# Tuning a minibinder against a Hymenobacter STAS/SEC14 domain-containing protein

Target sequence: MQPVPTADFLQLIHRPELQMLIARWMRQTTAEEMRAGYQHLLRTALEHNCRLWLVDARRRDHSNKEGTPWMIETFFPQVAQRMGPSVYMAYLFAPAHLRDIEADAAVPTLHFFDDRPYHLQRFLEERTAMEWLAACRLQLAQVPQPGPAQR

Starting binder, 67 residues: SLPEEIARQAEQLREKLREHGTPSPKRLRLKQPFVALLRRDVAGDPRAREPLRRLEAVVEEMARALQ

Predicted starting complex, target first:
């Protein structure tokens, strides 16, 4: 499929000095727009090898319930498959949106994510989300990489 | 507000501990530096002191449980 233009509903900003990709959803989307936006986000993250994501969803709501199965069954597994472990996603929600998500039994709790190769946390304040991502960046710097073969 | 979000984070983490027990060591390692950075960020806000203490106490309880 050809890349769908996403600029109307998803603003992507790469902050290389922070090793962060900032994804701001500008409005609520259709299911097709959501999938295209997340596909664009993943392509951009792969291009820059960026493992720290701020996903600003404060302008969205929980009205599009079909998005959750796609994220769980398709998108997050693709992140794990294509980028490997240690992708950190800080999600920003408006208070009403977060309450609706947490009340929806079909949405996995944060405990579900404890066993995934990626990390996800939910926030109401951008400043707190950014501090969490800074802590995650420190963890990335401390992960030993396999050494090259001797010589 | 930032004090309210810190209080929310503390309450969520305490509820998780009650329902599911201590998270993996990997997840706890993220919480410790996060709390340290929050302390720095809120040093001049007296409304954040009690919420931050509560969050710190939960993280310390989790760390002790993993020893």

The site combines a target strand running through His119, Phe123 and nearby residues with the helices and loops around it. The binder's helix 1 starts out near the target's Leu98, Glu102 and Leu124, while its helix 2 lies along the target helix bearing Thr128, Trp132 and Ala135.

Every structure and binding change here is computed from predicted interfaces, not measured. Each step mutates the parent, meaning the best binder so far.

## Side chains along both binder helices

Step 1 combines L2V, K16R and R40P. The binder's Leu2 only grazes the target, while Lys16 and Arg40 form salt bridges with the target's Asp114 and Glu131, respectively. Put simply, the trio is predicted to make this binder stick less tightly. No reliable pose emerges. Proline is a natural suspect, since it removes a charge and disrupts helical hydrogen bonding, but it isn't tested alone.

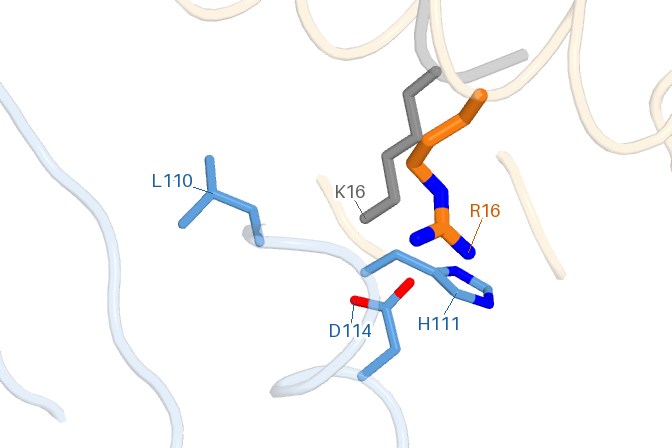
K16R overlaid on the parent's pose near Leu110, His111 and Asp114, with the old side chain gray, the new one orange and target residues blue. In every panel, a dashed line is a polar contact in that particular model; the discussion ignores those that don't recur across predictions.

Step 2 tries L38I in helix 2, where leucine just brushes the target's Thr128. The variant's predicted engagement with the target fades. Its placement is uncertain, and so faint a starting contact does little to explain the loss.

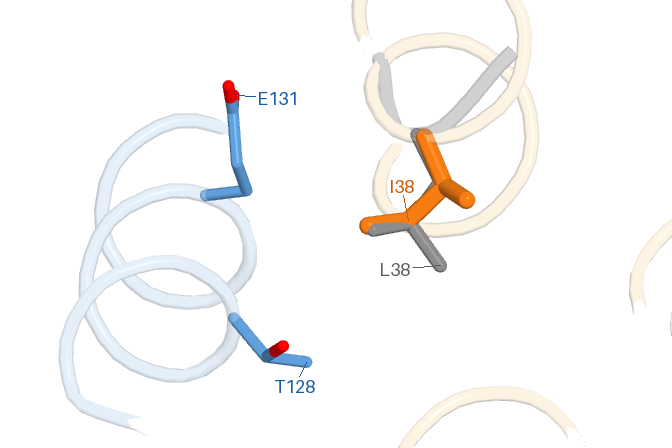
L38I overlaid on the parent's pose beside the target's Thr128 and Glu131.

Step 3 brings Q9W, K26G and K31I. Gln9 skims the target's Arg122 and Phe123, Lys26 rests against its His119, and Lys31 lightly meets its Gln121. Compared with the parent, this binder shows a loss of predicted affinity. It has no dependable pose. Glycine may loosen helix 2, or the greasy replacements may suit their polar neighbors poorly.

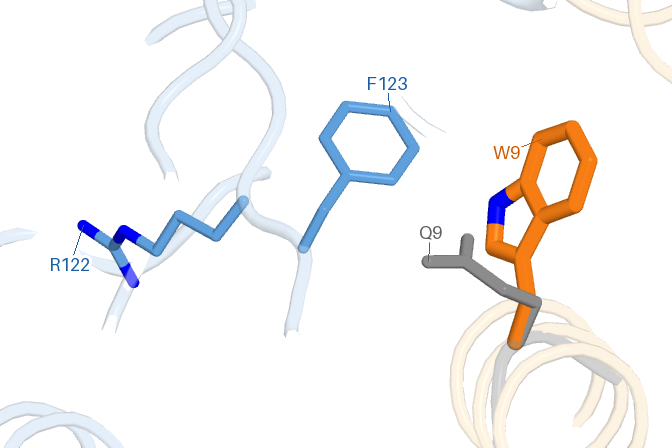
Q9W overlaid on the parent's pose by the target's Arg122 and Phe123.

Step 4 is D41F. This helix 2 aspartate pairs with the target's Arg127 but also sits near the like-charged Glu131. The swap is expected to weaken the binder's hold. With no trustworthy pose to inspect, my guess is that a bulky nonpolar ring fits this charged patch badly.

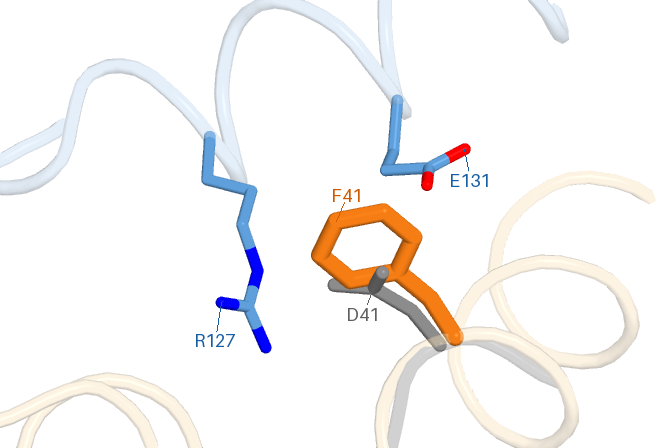
D41F overlaid on the parent's pose near the target's Arg127 and Glu131.

Step 5 makes E5R, R27L and L37F. Glu5 hydrogen-bonds to the target backbone at Leu124 and Glu125. Arg27 bonds to the backbone at the target's Phe113, Asp114 and Tyr118, and forms a salt bridge with Asp114. Leu37 leans on the target's Ala134 and Ala135. Modelled engagement falls off, and the complex is too uncertain to read. Leucine cannot reproduce arginine's polar network, though the charge reversal or the larger ring could also be responsible.

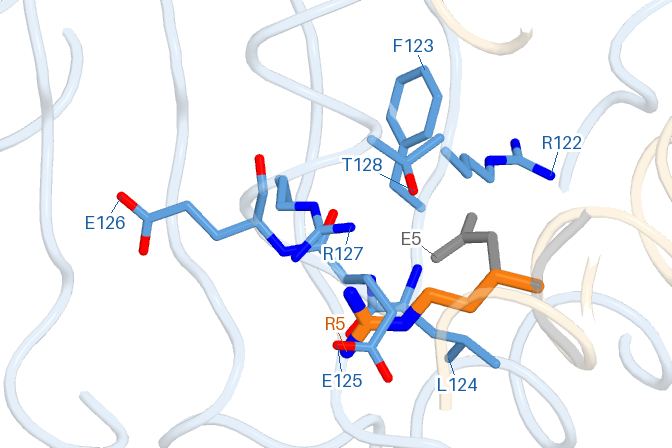
E5R overlaid on the parent's pose along the target stretch from Arg122 to Thr128.

## The N-terminus and the middle of helix 2

Step 6 pairs S1A with P33I. Ser1 makes a backbone hydrogen bond with the target's Glu125, and Pro33 sits against its Ala135. Relative to the parent, the pair shows a large gain in predicted affinity, and both mutations carry forward.

Ile33 still meets Ala135 and Ala1 grazes the target's Leu124, but the pose shifts. The binder's Leu2 now packs against Leu124, and Glu5 trades its bonds to the target backbone for a salt bridge with the target's Arg122. That comes despite the binder's Arg8 approaching the same positive charge and Leu30 leaving the target's Cys136. Removing a proline plausibly lets helix 2 seat better, although the two mutations can't be credited separately.

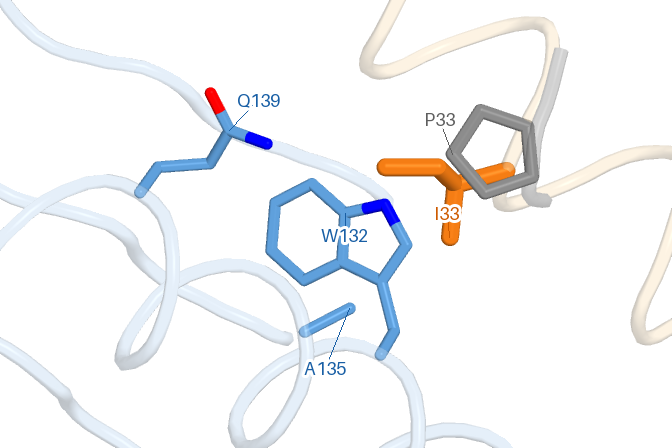
P33I near the target's Trp132, Ala135 and Gln139, with the old binder overlaid on the new pose.

Step 7 returns to L38I, with Leu38 now lacking any steady target contact. This time the mutation is predicted to make the binder stick more tightly, and it joins the parent. Ile38 only brushes the target's Thr128, and the binder's Asp41 loses its salt bridge to Arg127, so the contacts don't explain the gain. Set beside step 2, this suggests that a mutation's effect can depend on the surrounding sequence and pose.

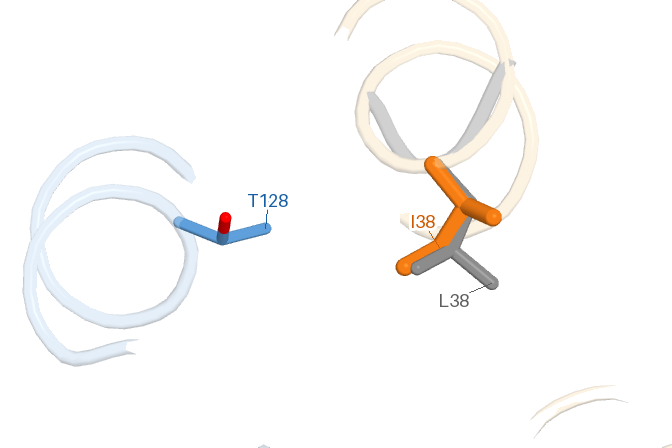
L38I next to the target's Thr128.

## Helix 1 and the patch around Trp132

Step 8 tests E11R at a helix 1 position with no lasting target contact. The variant's computed engagement drops sharply. Arg11 finds no partner either, and the pose moves, separating the binder's Ala1 from the target's Pro95 and Glu5 from its Arg122. The effect looks indirect, perhaps from adding positive charge one turn away from the binder's Arg8.

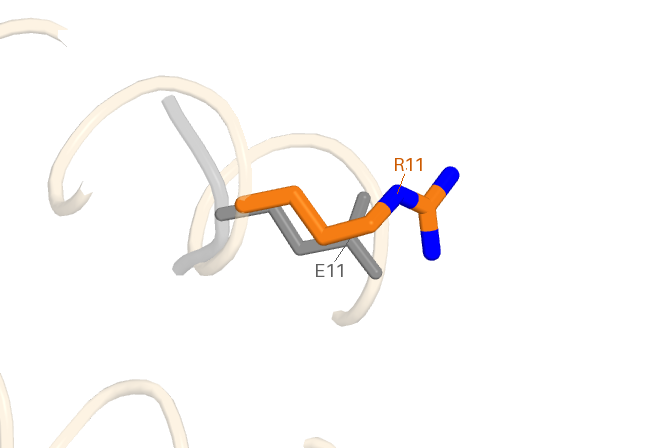
E11R, with no target residue close enough to draw.

Step 9 combines L2I, L30Y and D41Y. Leu2 contacts the target's Leu124, Leu30 nestles among its Tyr88, His119 and Trp132, and Asp41 now hydrogen-bonds to its Thr128. Against the parent, this binder shows a large loss of predicted affinity. No convincing pose remains. Tyrosine could crowd the aromatic cluster or spoil the polar contact at Thr128, and the step can't tell these apart.

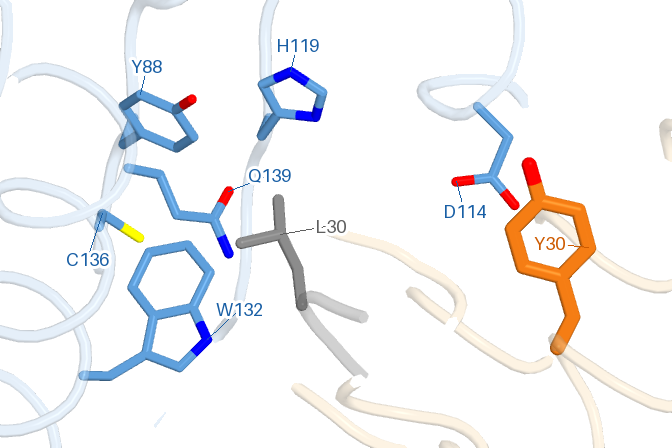
L30Y overlaid on the parent's pose among target residues including Tyr88, His119 and Trp132.

Step 10 introduces A1S and E5D. Ala1 lies against the target's Pro95, while Glu5 pairs with its Arg122 and packs against Leu124. In short, the pair should make the binder stick far less tightly, according to the prediction. The binder can't be placed reliably. A more polar terminus and a shorter acid may together unsettle this end of helix 1.

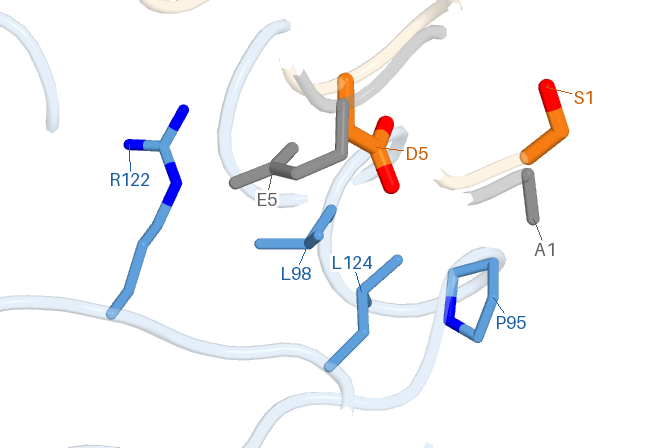
E5D and A1S overlaid on the parent's pose near the target's Pro95, Leu98, Arg122 and Leu124.

Step 11 makes R8Y, E11R and K16Y. Arg8 forms a salt bridge with the target's Glu102 but sits near its positive Arg122. Glu11 has no steady partner, and Lys16 rests on the target's His111 and Asp114. Predicted engagement intensifies, and all three mutations are kept.

Tyr8 packs against the target's Leu98, Ile101, Glu102 and Arg122, Arg11 takes over the Glu102 salt bridge, and Tyr16 meets the target's Phe112. The binder's Gln12 gives up a hydrogen bond to Arg122. The likely logic is a division of labor, with a neutral ring covering the surface and the positive charge moving away from Arg122. That would explain why E11R fares differently than in step 8, though the gain belongs to the set.

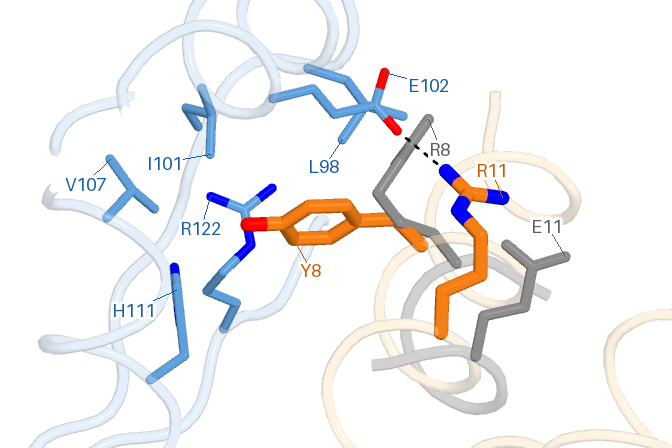
R8Y and E11R among target residues including Leu98, Ile101, Glu102 and Arg122.

## Contacts around Arg122 and Thr128

Step 12 tries E5D alone, shortening the side chain that reaches the target's Arg122 and Leu124. Compared with the parent, this binder shows lower predicted affinity. Asp5 keeps the salt bridge but packs against the target's Leu98 instead of Leu124. Tyr8 loses Leu98, Arg11 loses Glu102, and Lys26 loses a hydrogen bond to the target's Tyr88. The shorter acid seems to keep its partner at the expense of other contacts.

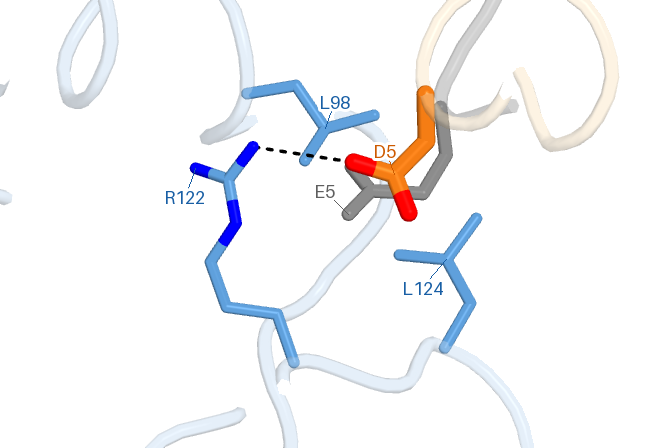
E5D beside the target's Leu98, Arg122 and Leu124.

Step 13 is D41A, removing the group that hydrogen-bonds to and rests against the target's Thr128. Put simply, the binder is predicted to stick much less tightly. Ala41 makes no steady contact and the pose shifts. Tyr16 picks up the target's His111, but Leu37 leaves Thr128 and the distant Glu5 loses Arg122. Since small alanine and bulky phenylalanine both fare poorly here, aspartate's polar group probably helps position the binder.

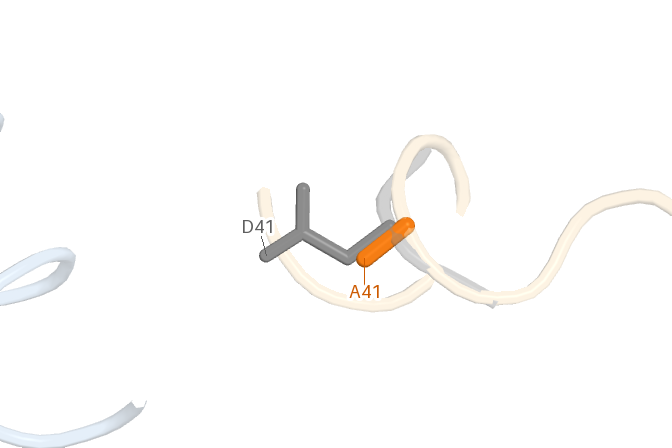
D41A with the old binder overlaid on the new pose and no target residue close enough to draw.

Step 14 tests Y8L, replacing the ring that spans the target's Leu98, Ile101, Glu102 and Arg122. Modelled engagement fades steeply, leaving no credible pose. Hydrophobicity alone appears insufficient. Leucine lacks both the reach and the polar tip that tyrosine, and arginine before it, bring to this partly charged patch.

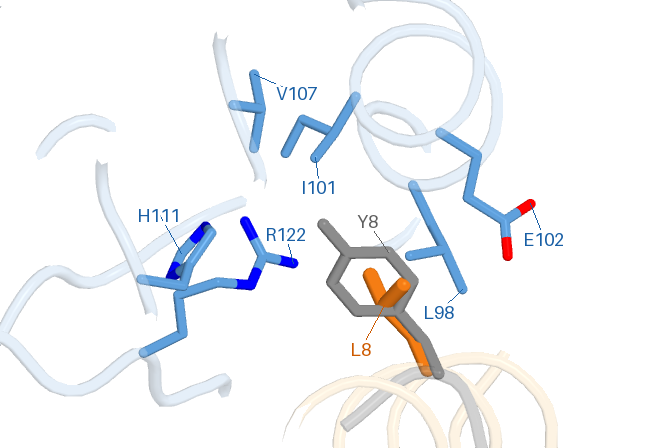
Y8L overlaid on the parent's pose near target residues including Leu98, Ile101, Glu102 and Arg122.

Step 15 pairs L2I with E5D. Both original residues contact the target's Leu124, and Glu5 also pairs with its Arg122. Next to the parent, the variant shows a loss of computed affinity. Ile2 moves to the target's Glu125, while Asp5 keeps Arg122 and Leu124 and adds Leu98. Tyr8 again loses Leu98, which hints that aspartate compromises the ring's seating. L2I offers no rescue.

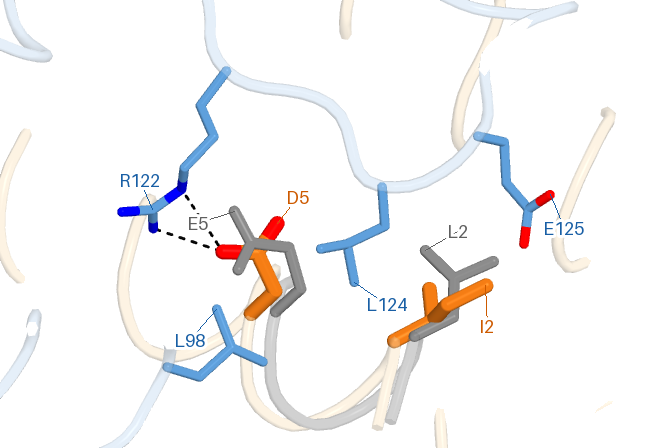
E5D and L2I near the target's Leu98, Arg122, Leu124 and Glu125.

Step 16 combines E5D, A36E and D41A. Glu5 holds the target's Arg122 and Leu124, Ala36 has no steady contact, and Asp41 bonds to the target's Thr128. The set is predicted to loosen the binder's grip greatly. No reliable pose survives. E5D and D41A each hurt alone, so the result says little about A36E.

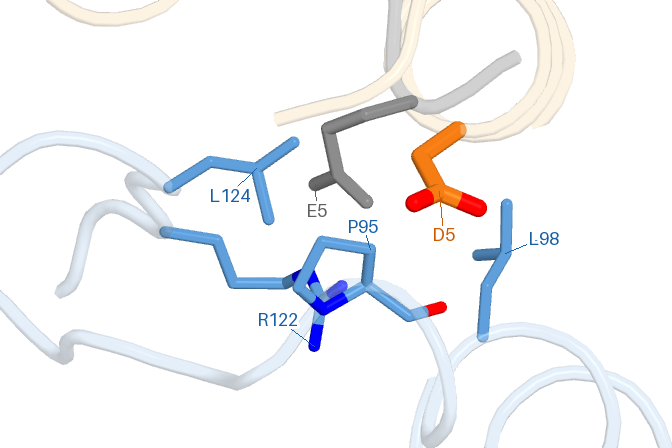
E5D overlaid on the parent's pose near the target's Pro95, Leu98, Arg122 and Leu124.

## The interface as a whole

The best design comes from step 11 and carries S1A, R8Y, E11R, K16Y, P33I and L38I. Its interface is modelled with confidence, and its predicted binding is far better than the starting binder's.

Final sequence: ALPEEIAYQARQLREYLREHGTPSPKRLRLKQIFVALIRRDVAGDPRAREPLRRLEAVVEEMARALQ

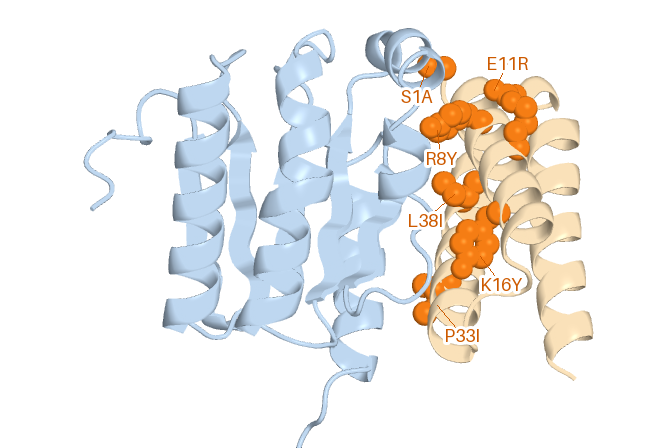
The final complex, with the target pale blue, the binder pale orange and side chains that differ from the start shown as orange spheres.

On helix 1, the predictions favor glutamate at position 5 to reach the target's Arg122 and tyrosine at 8 to cover the patch around Leu98 and Ile101. Arginine at 11, paired with the target's Glu102, is favored only in the company of Tyr8 and Tyr16. Leu2 against the target's Leu124 and Tyr16 against its Phe112 round out the packing.

On helix 2, the favored design uses Lys26 and Arg27 for hydrogen bonds around the target's Tyr88 and His119. Hydrophobic Leu30, Ile33, Phe34 and Leu37 cover the surface formed by the target's Phe123, Trp132 and Ala135, though none of these is tested alone. Position 41 prefers aspartate, which bonds to the target's Thr128, and isoleucine at 38 helps only after S1A and P33I.

The predictions argue against shortening Glu5, replacing Tyr8 with leucine, making position 41 nonpolar, or adding Arg11 alone while Arg8 remains. With less certainty, they also discourage proline or glycine within helix 2.